Shaping a nanobody to the archaeal protein Mpt1_c12220

A lone tyrosine stands out on one face of the UPF0201 protein Mpt1_c12220, the only aromatic residue in a site made largely of acidic and aliphatic side chains. This archaeal protein is our target, and the binder is a 113-residue nanobody.

The target sequence: MVSVQITCPVYPSEDPEKVKDAILNIFPGASLETDDRWIRGEADTDKFYKLIRKQKILDSTRSMMFKGARGGRITLHLNKQVAVVGKISFTEPRTILGTITVTIECDDPEVLIDSIAPRTVDGEEV

The starting nanobody: QVQLQESGGGLVQAGGSLRLSCAASGNIDLILGVGWYRQAPGKEREFVAAITRNGYTKYADSVKGRFTISRDNAKNTVYLQMNSLKPEDTAVYYCASVVNNYWGQGTQVTVSS

The two are predicted to dock like this:
Amino acid sequence: MVSVQITCPVYPSEDPEKVKDAILNIFPGASLETDDRWIRGEADTDKFYKLIRKQKILDSTRSMMFKGARGGRITLHLNKQVAVVGKISFTEPRTILGTITVTIECDDPEVLIDSIAPRTVDGEEV
Amino acid sequence: QVQLQESGGGLVQAGGSLRLSCAASGNIDLILGVGWYRQAPGKEREFVAAITRNGYTKYADSVKGRFTISRDNAKNTVYLQMNSLKPEDTAVYYCASVVNNYWGQGTQVTVSS
């Protein structure tokens, strides 16, 4: 069983619809609601794992997923501005404008991480 | 959209063997890894084994050394070879996509003492 949750703050300087669109560029199937200056919703990884292959960031994604893994939960922080152009960039959790926070609940993080972002040799999946 | 179909379940005596199959169809590019799970009556569904597209495998402690997961990419099929079966292995076995919530309907495995 895999659950993907998105949370993202919307600051007064930001347009909530533009922040939603940025999230949908990475997670187009996401069901997003805005509540009290926060966007929240459920998503899947169907486009995410394709984007990390297209961008050739498997190794860094793998590293960030393991770094963010705690028990049966994986937490990732994506840059909101990079997401506006349909690209993935990992960022620090404490940025000025906040992050697109992706929380993945799963039975086995090691199996999930190896499936989404496997090890590479010479930039290619093994 | 992805379809997963289990087969190969049945009744077997303790110490016996069965091989389960999980055939994938539809948009198989979405299948990056397959896991086997089982649910005995009155129990929660539990992890059994998984294999990723790149061949990484993991097993539950309760089945290590007895079960072997493998894949045939040409047939888009994942296998679970179950040896030295015990009555405690009696359950409905499900295959599922590791990274998304595509599940098969399950196949019954019954191990008699």
């Amino acid at each position: 069983m895999v659950s993907v949750q998105i949370t993202c703050p919307v600051y007064p300087s930001e347009d909530p619809e533009k922040v939603k669109d940025a999230i949908l560029n990475i997670f187009p199937g996401a069901s997003l609601e805005t509540d009290d200056r926060w966007i929240r919703g459920e998503a899947d990884t169907d486009k995410f794992y394709k984007l990390i292959r297209k961008q050739k960031i498997l190794d860094s994604t793998r590293s960030m997923m393991f770094k963010g893994a705690r028990g049966g939960r994986i937490t990732l922080h994506l840059n909101k501005q990079v997401a506006v152009v349909g690209k993935i960039s990992f960022t620090e959790p404490r940025t000025i404008l906040g992050t697109i926070t992706v929380t993945i609940e799963c039975d086995d993080p090691e199996v999930l991480i190896d499936s989404i972002a496997p090890r590479t040799v010479d930039g290619e999946e093994v | 959209q992805v379809q997963l179909q289990e087969s190969g379940g049945g009744l077997v005596q303790a110490g016996g063997s069965l091989r389960l199959s999980c055939a994938a169809s539809g948009n198989i590019d979405l299948i990056l890894g397959v896991g086997w799970y089982r649910q005995a009556p009155g129990k929660e569904r539990e992890f059994v084994a998984a294999i990723t597209r790149n061949g990484y495998t993991k097993y539950a402690d309760s089945v290590k050394g007895r079960f072997t997961i493998s894949r045939d990419n040409a047939k888009n099929t994942v296998y679970l070879q179950m040896n030295s079966l015990k009555p405690e292995d009696t359950a409905v076995y499900y295959c599922a996509s590791v990274v998304n919530n595509y599940w098969g309907q399950g196949t019954q495995v019954t191990v008699s003492s």

Residues are numbered sequentially along each chain, with no antibody numbering scheme. The structures and binding effects here are a prediction model's informed guesses, and none has been measured.

That tyrosine is the target's Y49, which shares a helical stretch with D46. Another target helix presents E110, V111, L112, D114, S115 and I116, and the N-terminal M1 and V2 lie nearby. Each design is made from the best one so far, the template, and compared with it.

The first change is N101R in the nanobody's CDR3, where the asparagine hydrogen bonds to the backbone of the target's V2. It is predicted to weaken binding greatly. The model cannot place the variant reliably, perhaps because arginine is too long to reproduce that close polar contact.

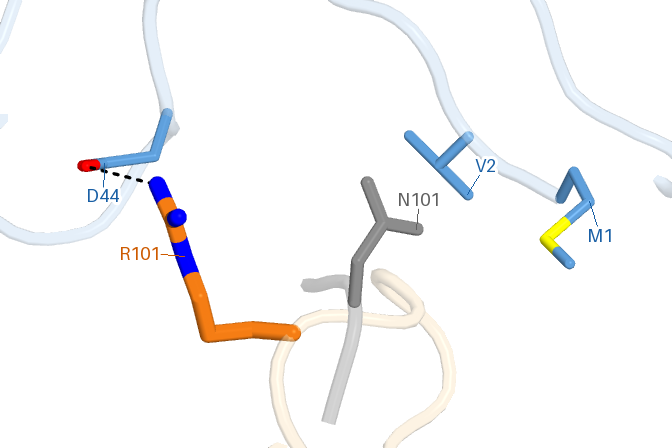
N101R near the target's M1, V2 and D44, with the old side chain gray, the new one orange and target residues blue. Dashes in these pictures mark polar contacts in a single prediction; a bond that most other predictions lack is treated as absent in the text.

D29T alters a CDR1 residue that makes a backbone hydrogen bond to the target's Y49. Predicted binding is about the same. Threonine has no consistent contact with the target, so that bond seems dispensable. The template keeps D29.

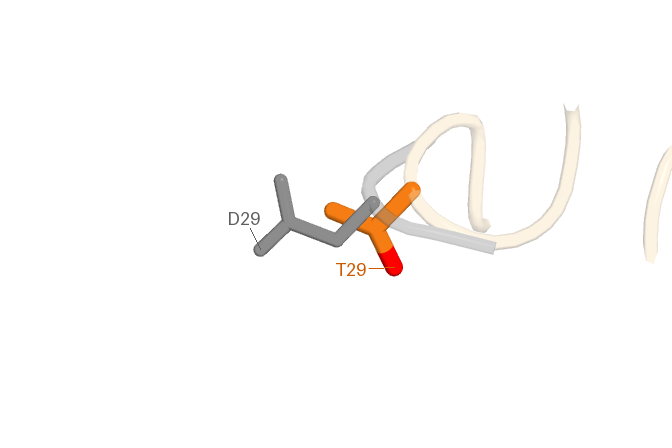
D29T, with no target residue close enough to draw.

D29T+Y56S+K58L repeats that change and adds two in CDR2. Y56 hydrogen bonds to the target's E110 and lies against V111 and D114, while K58 forms salt bridges with D108 and E110. The predicted effect is strongly negative, and no dependable pose emerges. Since D29T alone is harmless, suspicion falls on the CDR2 pair, which gives up both a broad ring and a charge suited to this acidic patch.

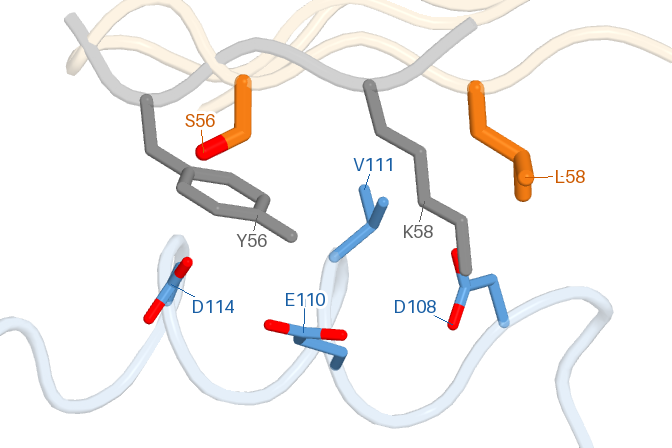
K58L and Y56S beside the target's D108, E110, V111 and D114.

L30K+V98N+V99L replaces three hydrophobic residues. L30 rests on the target's D46, V98 on V111, and V99 on L112 and I116. The combination is predicted to destabilize the complex severely, and its placement is uncertain. A polar asparagine may suit the greasy helix face poorly, though any of the three could be responsible.

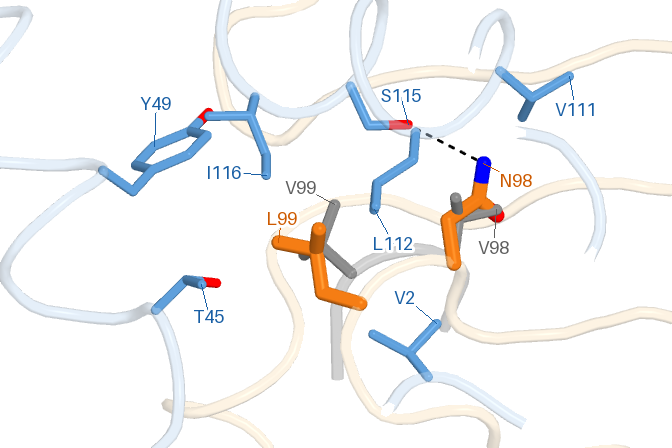
V99L and V98N around the target's V111, L112, S115 and I116.

N100R changes a CDR3 asparagine that only grazes the target's V2 and D46. This design is predicted to bind more tightly. The arginine lies along D44 and forms a salt bridge with D46, while the nanobody's N54 gains a contact with the target's V126. A long, positive side chain probably makes use of acids that asparagine could hardly reach. This becomes the template.

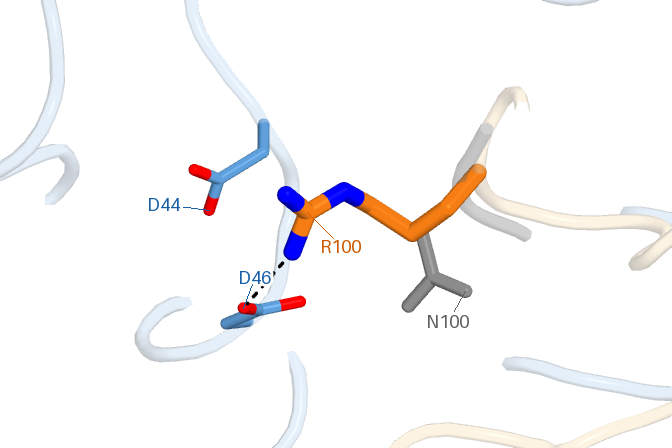
N100R next to the target's D44 and D46.

V98T puts a hydroxyl on a side chain that now touches the target's V111 and L112. Predicted binding hardly moves. Threonine keeps V111, loses L112 and hydrogen bonds to S115, apparently an even trade for a residue of the same shape. Valine stays.

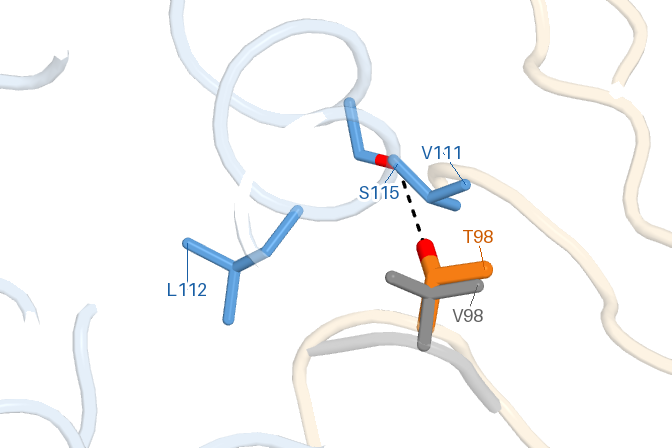
V98T among the target's V111, L112 and S115.

In G33S+Y56N+R100S, the CDR1 glycine sits just within reach of the target's S115, Y56 covers E110, V111 and D114, and R100 pairs with D46. Together the changes are expected to hurt badly. S33 gains a hydrogen bond to S115, but N56 and S100 only skim the surface, and the nanobody's T52 loses its hydrogen bond to D114. One new bond probably cannot repay the loss of two large contacting side chains.

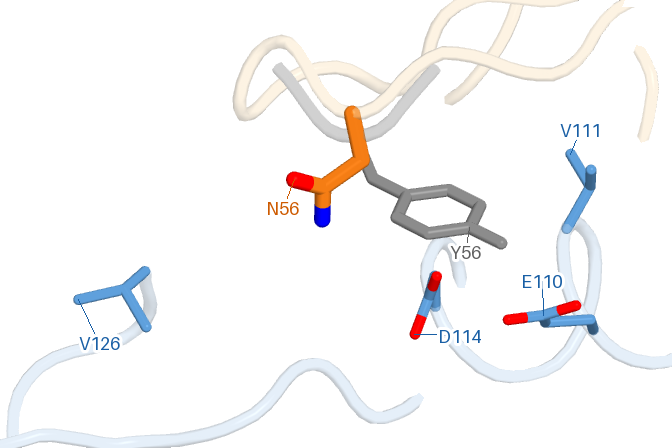
Y56N facing the target's E110, V111, D114 and V126.

G33K places a lysine at that same glycine beside the target's S115. Binding is predicted to be far weaker. No convincing complex is found, which suggests there is no room for a long side chain against the helix.

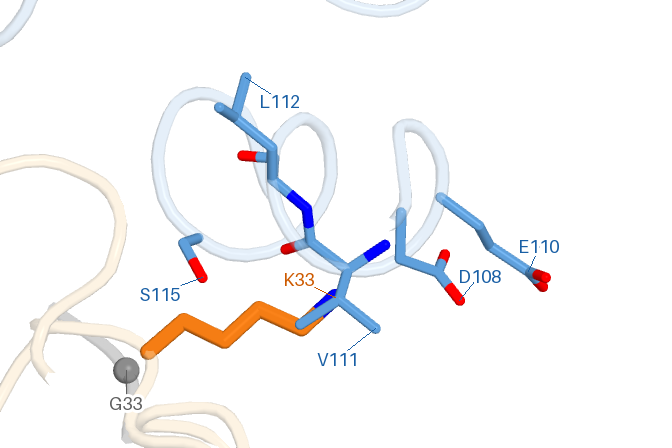
G33K laid onto the template's pose, near the target's D108, E110, V111, L112 and S115.

N101L swaps the asparagine that touches and hydrogen bonds to the target's V2 for a residue of similar size. The predicted effect is large and negative, with no trustworthy pose. Leucine cannot hydrogen bond through its side chain, so the amide seems to matter beyond its bulk.

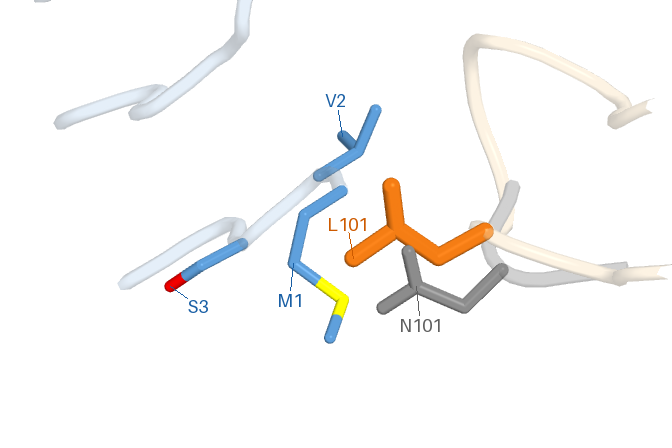
N101L laid onto the template's pose, beside the target's M1, V2 and S3.

G33A adds just a methyl group to the glycine near the target's S115. It is predicted to weaken binding. Alanine brushes V111 and S115, while the neighboring nanobody residue L32 loses its contact with S115. Even this much bulk may nudge the loop off the helix, or disturb a backbone shape that needs glycine.

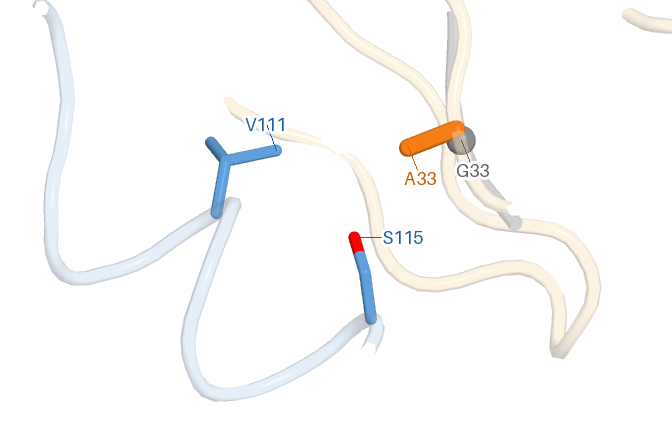
G33A close to the target's V111 and S115.

L32I+N54S+Y56L spans CDR1 and CDR2. L32 touches the target's Y49 and S115, N54 touches P118 and hydrogen bonds to the backbone of V126, and Y56 hydrogen bonds to E110 while covering V111 and D114. The set is predicted to strengthen binding. I32 keeps the same partners, S54 hydrogen bonds to D114, and L56 lies against E110 and D114. Elsewhere, the nanobody's framework Y37 gains a hydrogen bond to the target's D107, T52 meets V111, and K58 settles against E110. Smaller CDR2 side chains may let the nanobody sit closer, although no single change can be credited. All three enter the template.

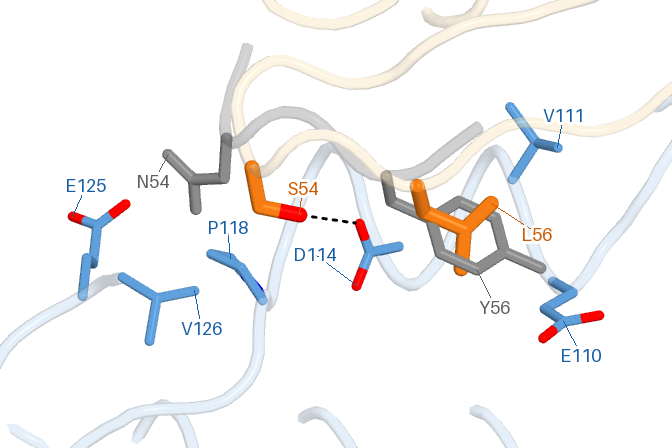
Y56L and N54S with the target's E110, V111, D114, P118 and V126.

G33L+S54P+V98I changes the glycine by the target's S115, the serine bonded to D114, and the valine on V111 and L112. The complex is predicted to be much less stable. L33 now occupies V111 and L112, I98 contacts M1 instead, and P54 touches P118 with no bond to D114. The nanobody's Y37, A50 and L56 lose contacts too. Added bulk plausibly shifts the whole fit.

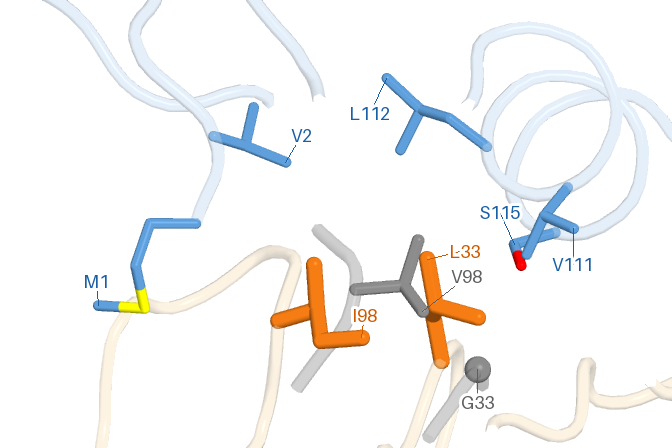
V98I and G33L near the target's M1, V2, V111, L112 and S115.

N101R returns on the current template, where the asparagine still bonds to the backbone of the target's V2. It is expected to hurt a great deal. Arginine leans on M1 without making that bond, and the nanobody's V98 and R100 lose their packing against L112 and D44. The asparagine may therefore help position the rest of CDR3.

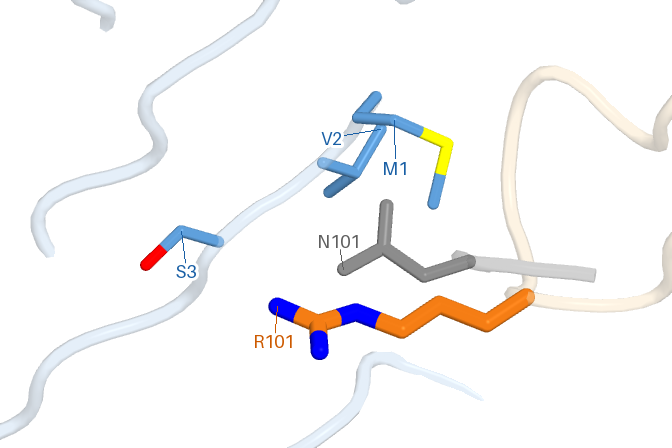
N101R beside the target's M1, V2 and S3.

V98T+R100K+N101I reworks CDR3, where V98 touches the target's V111 and L112, R100 now bridges both D44 and D46, and N101 holds V2. The design is predicted to bind much more weakly. T98 again bonds to S115, K100 pairs only with D46, and I101 contacts M1 in place of V2. Given the single changes at 101, losing asparagine is the likeliest cause, though lysine may add to the cost.

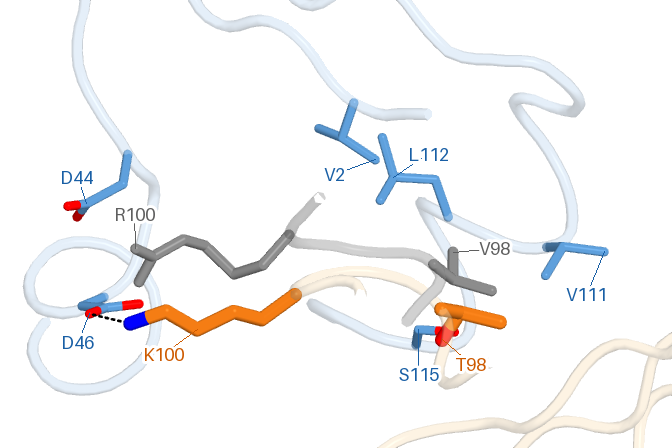
V98T and R100K with the target's D44, D46, V111, L112 and S115.

L30M+S54G+V99L touches all three loops. L30 is only loosely in contact with the target's D46, S54 bonds to D114, and V99 rests on I116. The predicted effect is heavily negative. M30 finds no lasting partner, G54 loses the hydrogen bond, and L99 leaves I116 for glancing contacts with V2, T45 and L112. Either loss could explain the result.

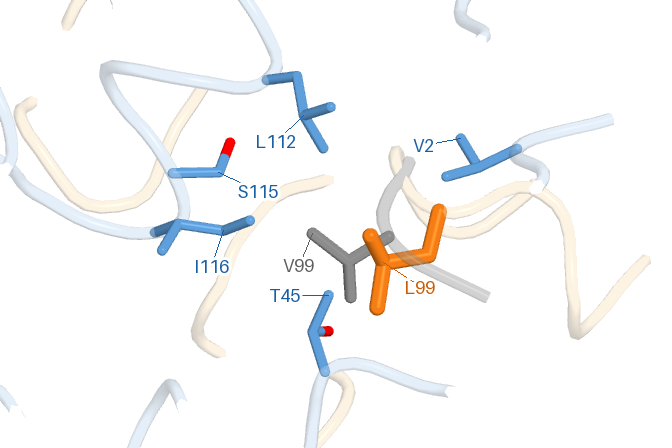
V99L amid the target's V2, T45, L112, S115 and I116.

I32L+L56R+R100N starts from I32 on the target's Y49 and S115, L56 on E110 and D114, and R100 between D44 and D46. It is predicted to destabilize the complex sharply. L32 keeps the same partners, and N100 makes a hydrogen bond to D46 in place of the salt bridges. R56 pairs with D114 but comes close to the target's positive R119, and the nanobody's T52 and Y37 lose their hydrogen bonds. Undoing N100R probably costs something, and charge repulsion may compound it.

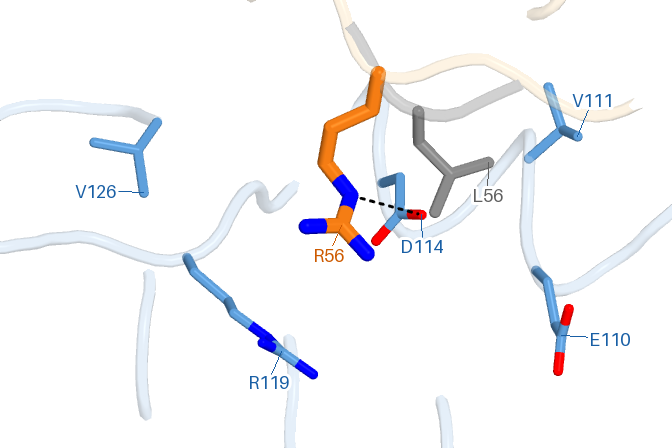
L56R near the target's E110, V111, D114, R119 and V126.

The best design overall carries L32I+N54S+Y56L+N100R. It has a confidently modelled interface and is predicted to bind far more tightly than the starting nanobody.

Its sequence: QVQLQESGGGLVQAGGSLRLSCAASGNIDLIIGVGWYRQAPGKEREFVAAITRSGLTKYADSVKGRFTISRDNAKNTVYLQMNSLKPEDTAVYYCASVVRNYWGQGTQVTVSS

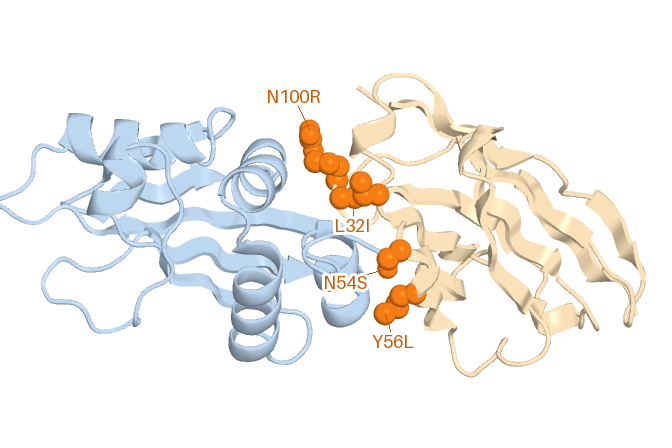
The final complex, with the target pale blue, the nanobody pale orange and the changed side chains as orange spheres.

The predictions favor a binder that covers the target's hydrophobic helix face with compact side chains and meets the surrounding acids with positive or polar ones. In the center, the nanobody's A50, V98 and V99 cover the target's V111, L112 and I116, with threonine tolerated at 98. Around them, R100 pairs with the target's D44 and D46, K58 pairs with D108 and E110, T52 and S54 hydrogen bond to D114, and Y37 bonds to D107. The nanobody's L56 lies over E110 and D114, while I32 and R53 engage the target's Y49.

The clearest predicted preferences are for arginine at nanobody position 100, asparagine at 101 to bond with the target's backbone, and glycine at 33. They argue against any added bulk at 33 and against long or hydrophobic replacements at 101. Less firmly, since these changes come only in combinations, they discourage enlarging the valines at 98 and 99, removing the hydroxyl at 54 or the charge at 58, and putting a small polar residue or arginine at 56. Positive charge appears to pay only where it reaches an acid without giving up a hydrogen bond, crowding the helix or meeting a like charge.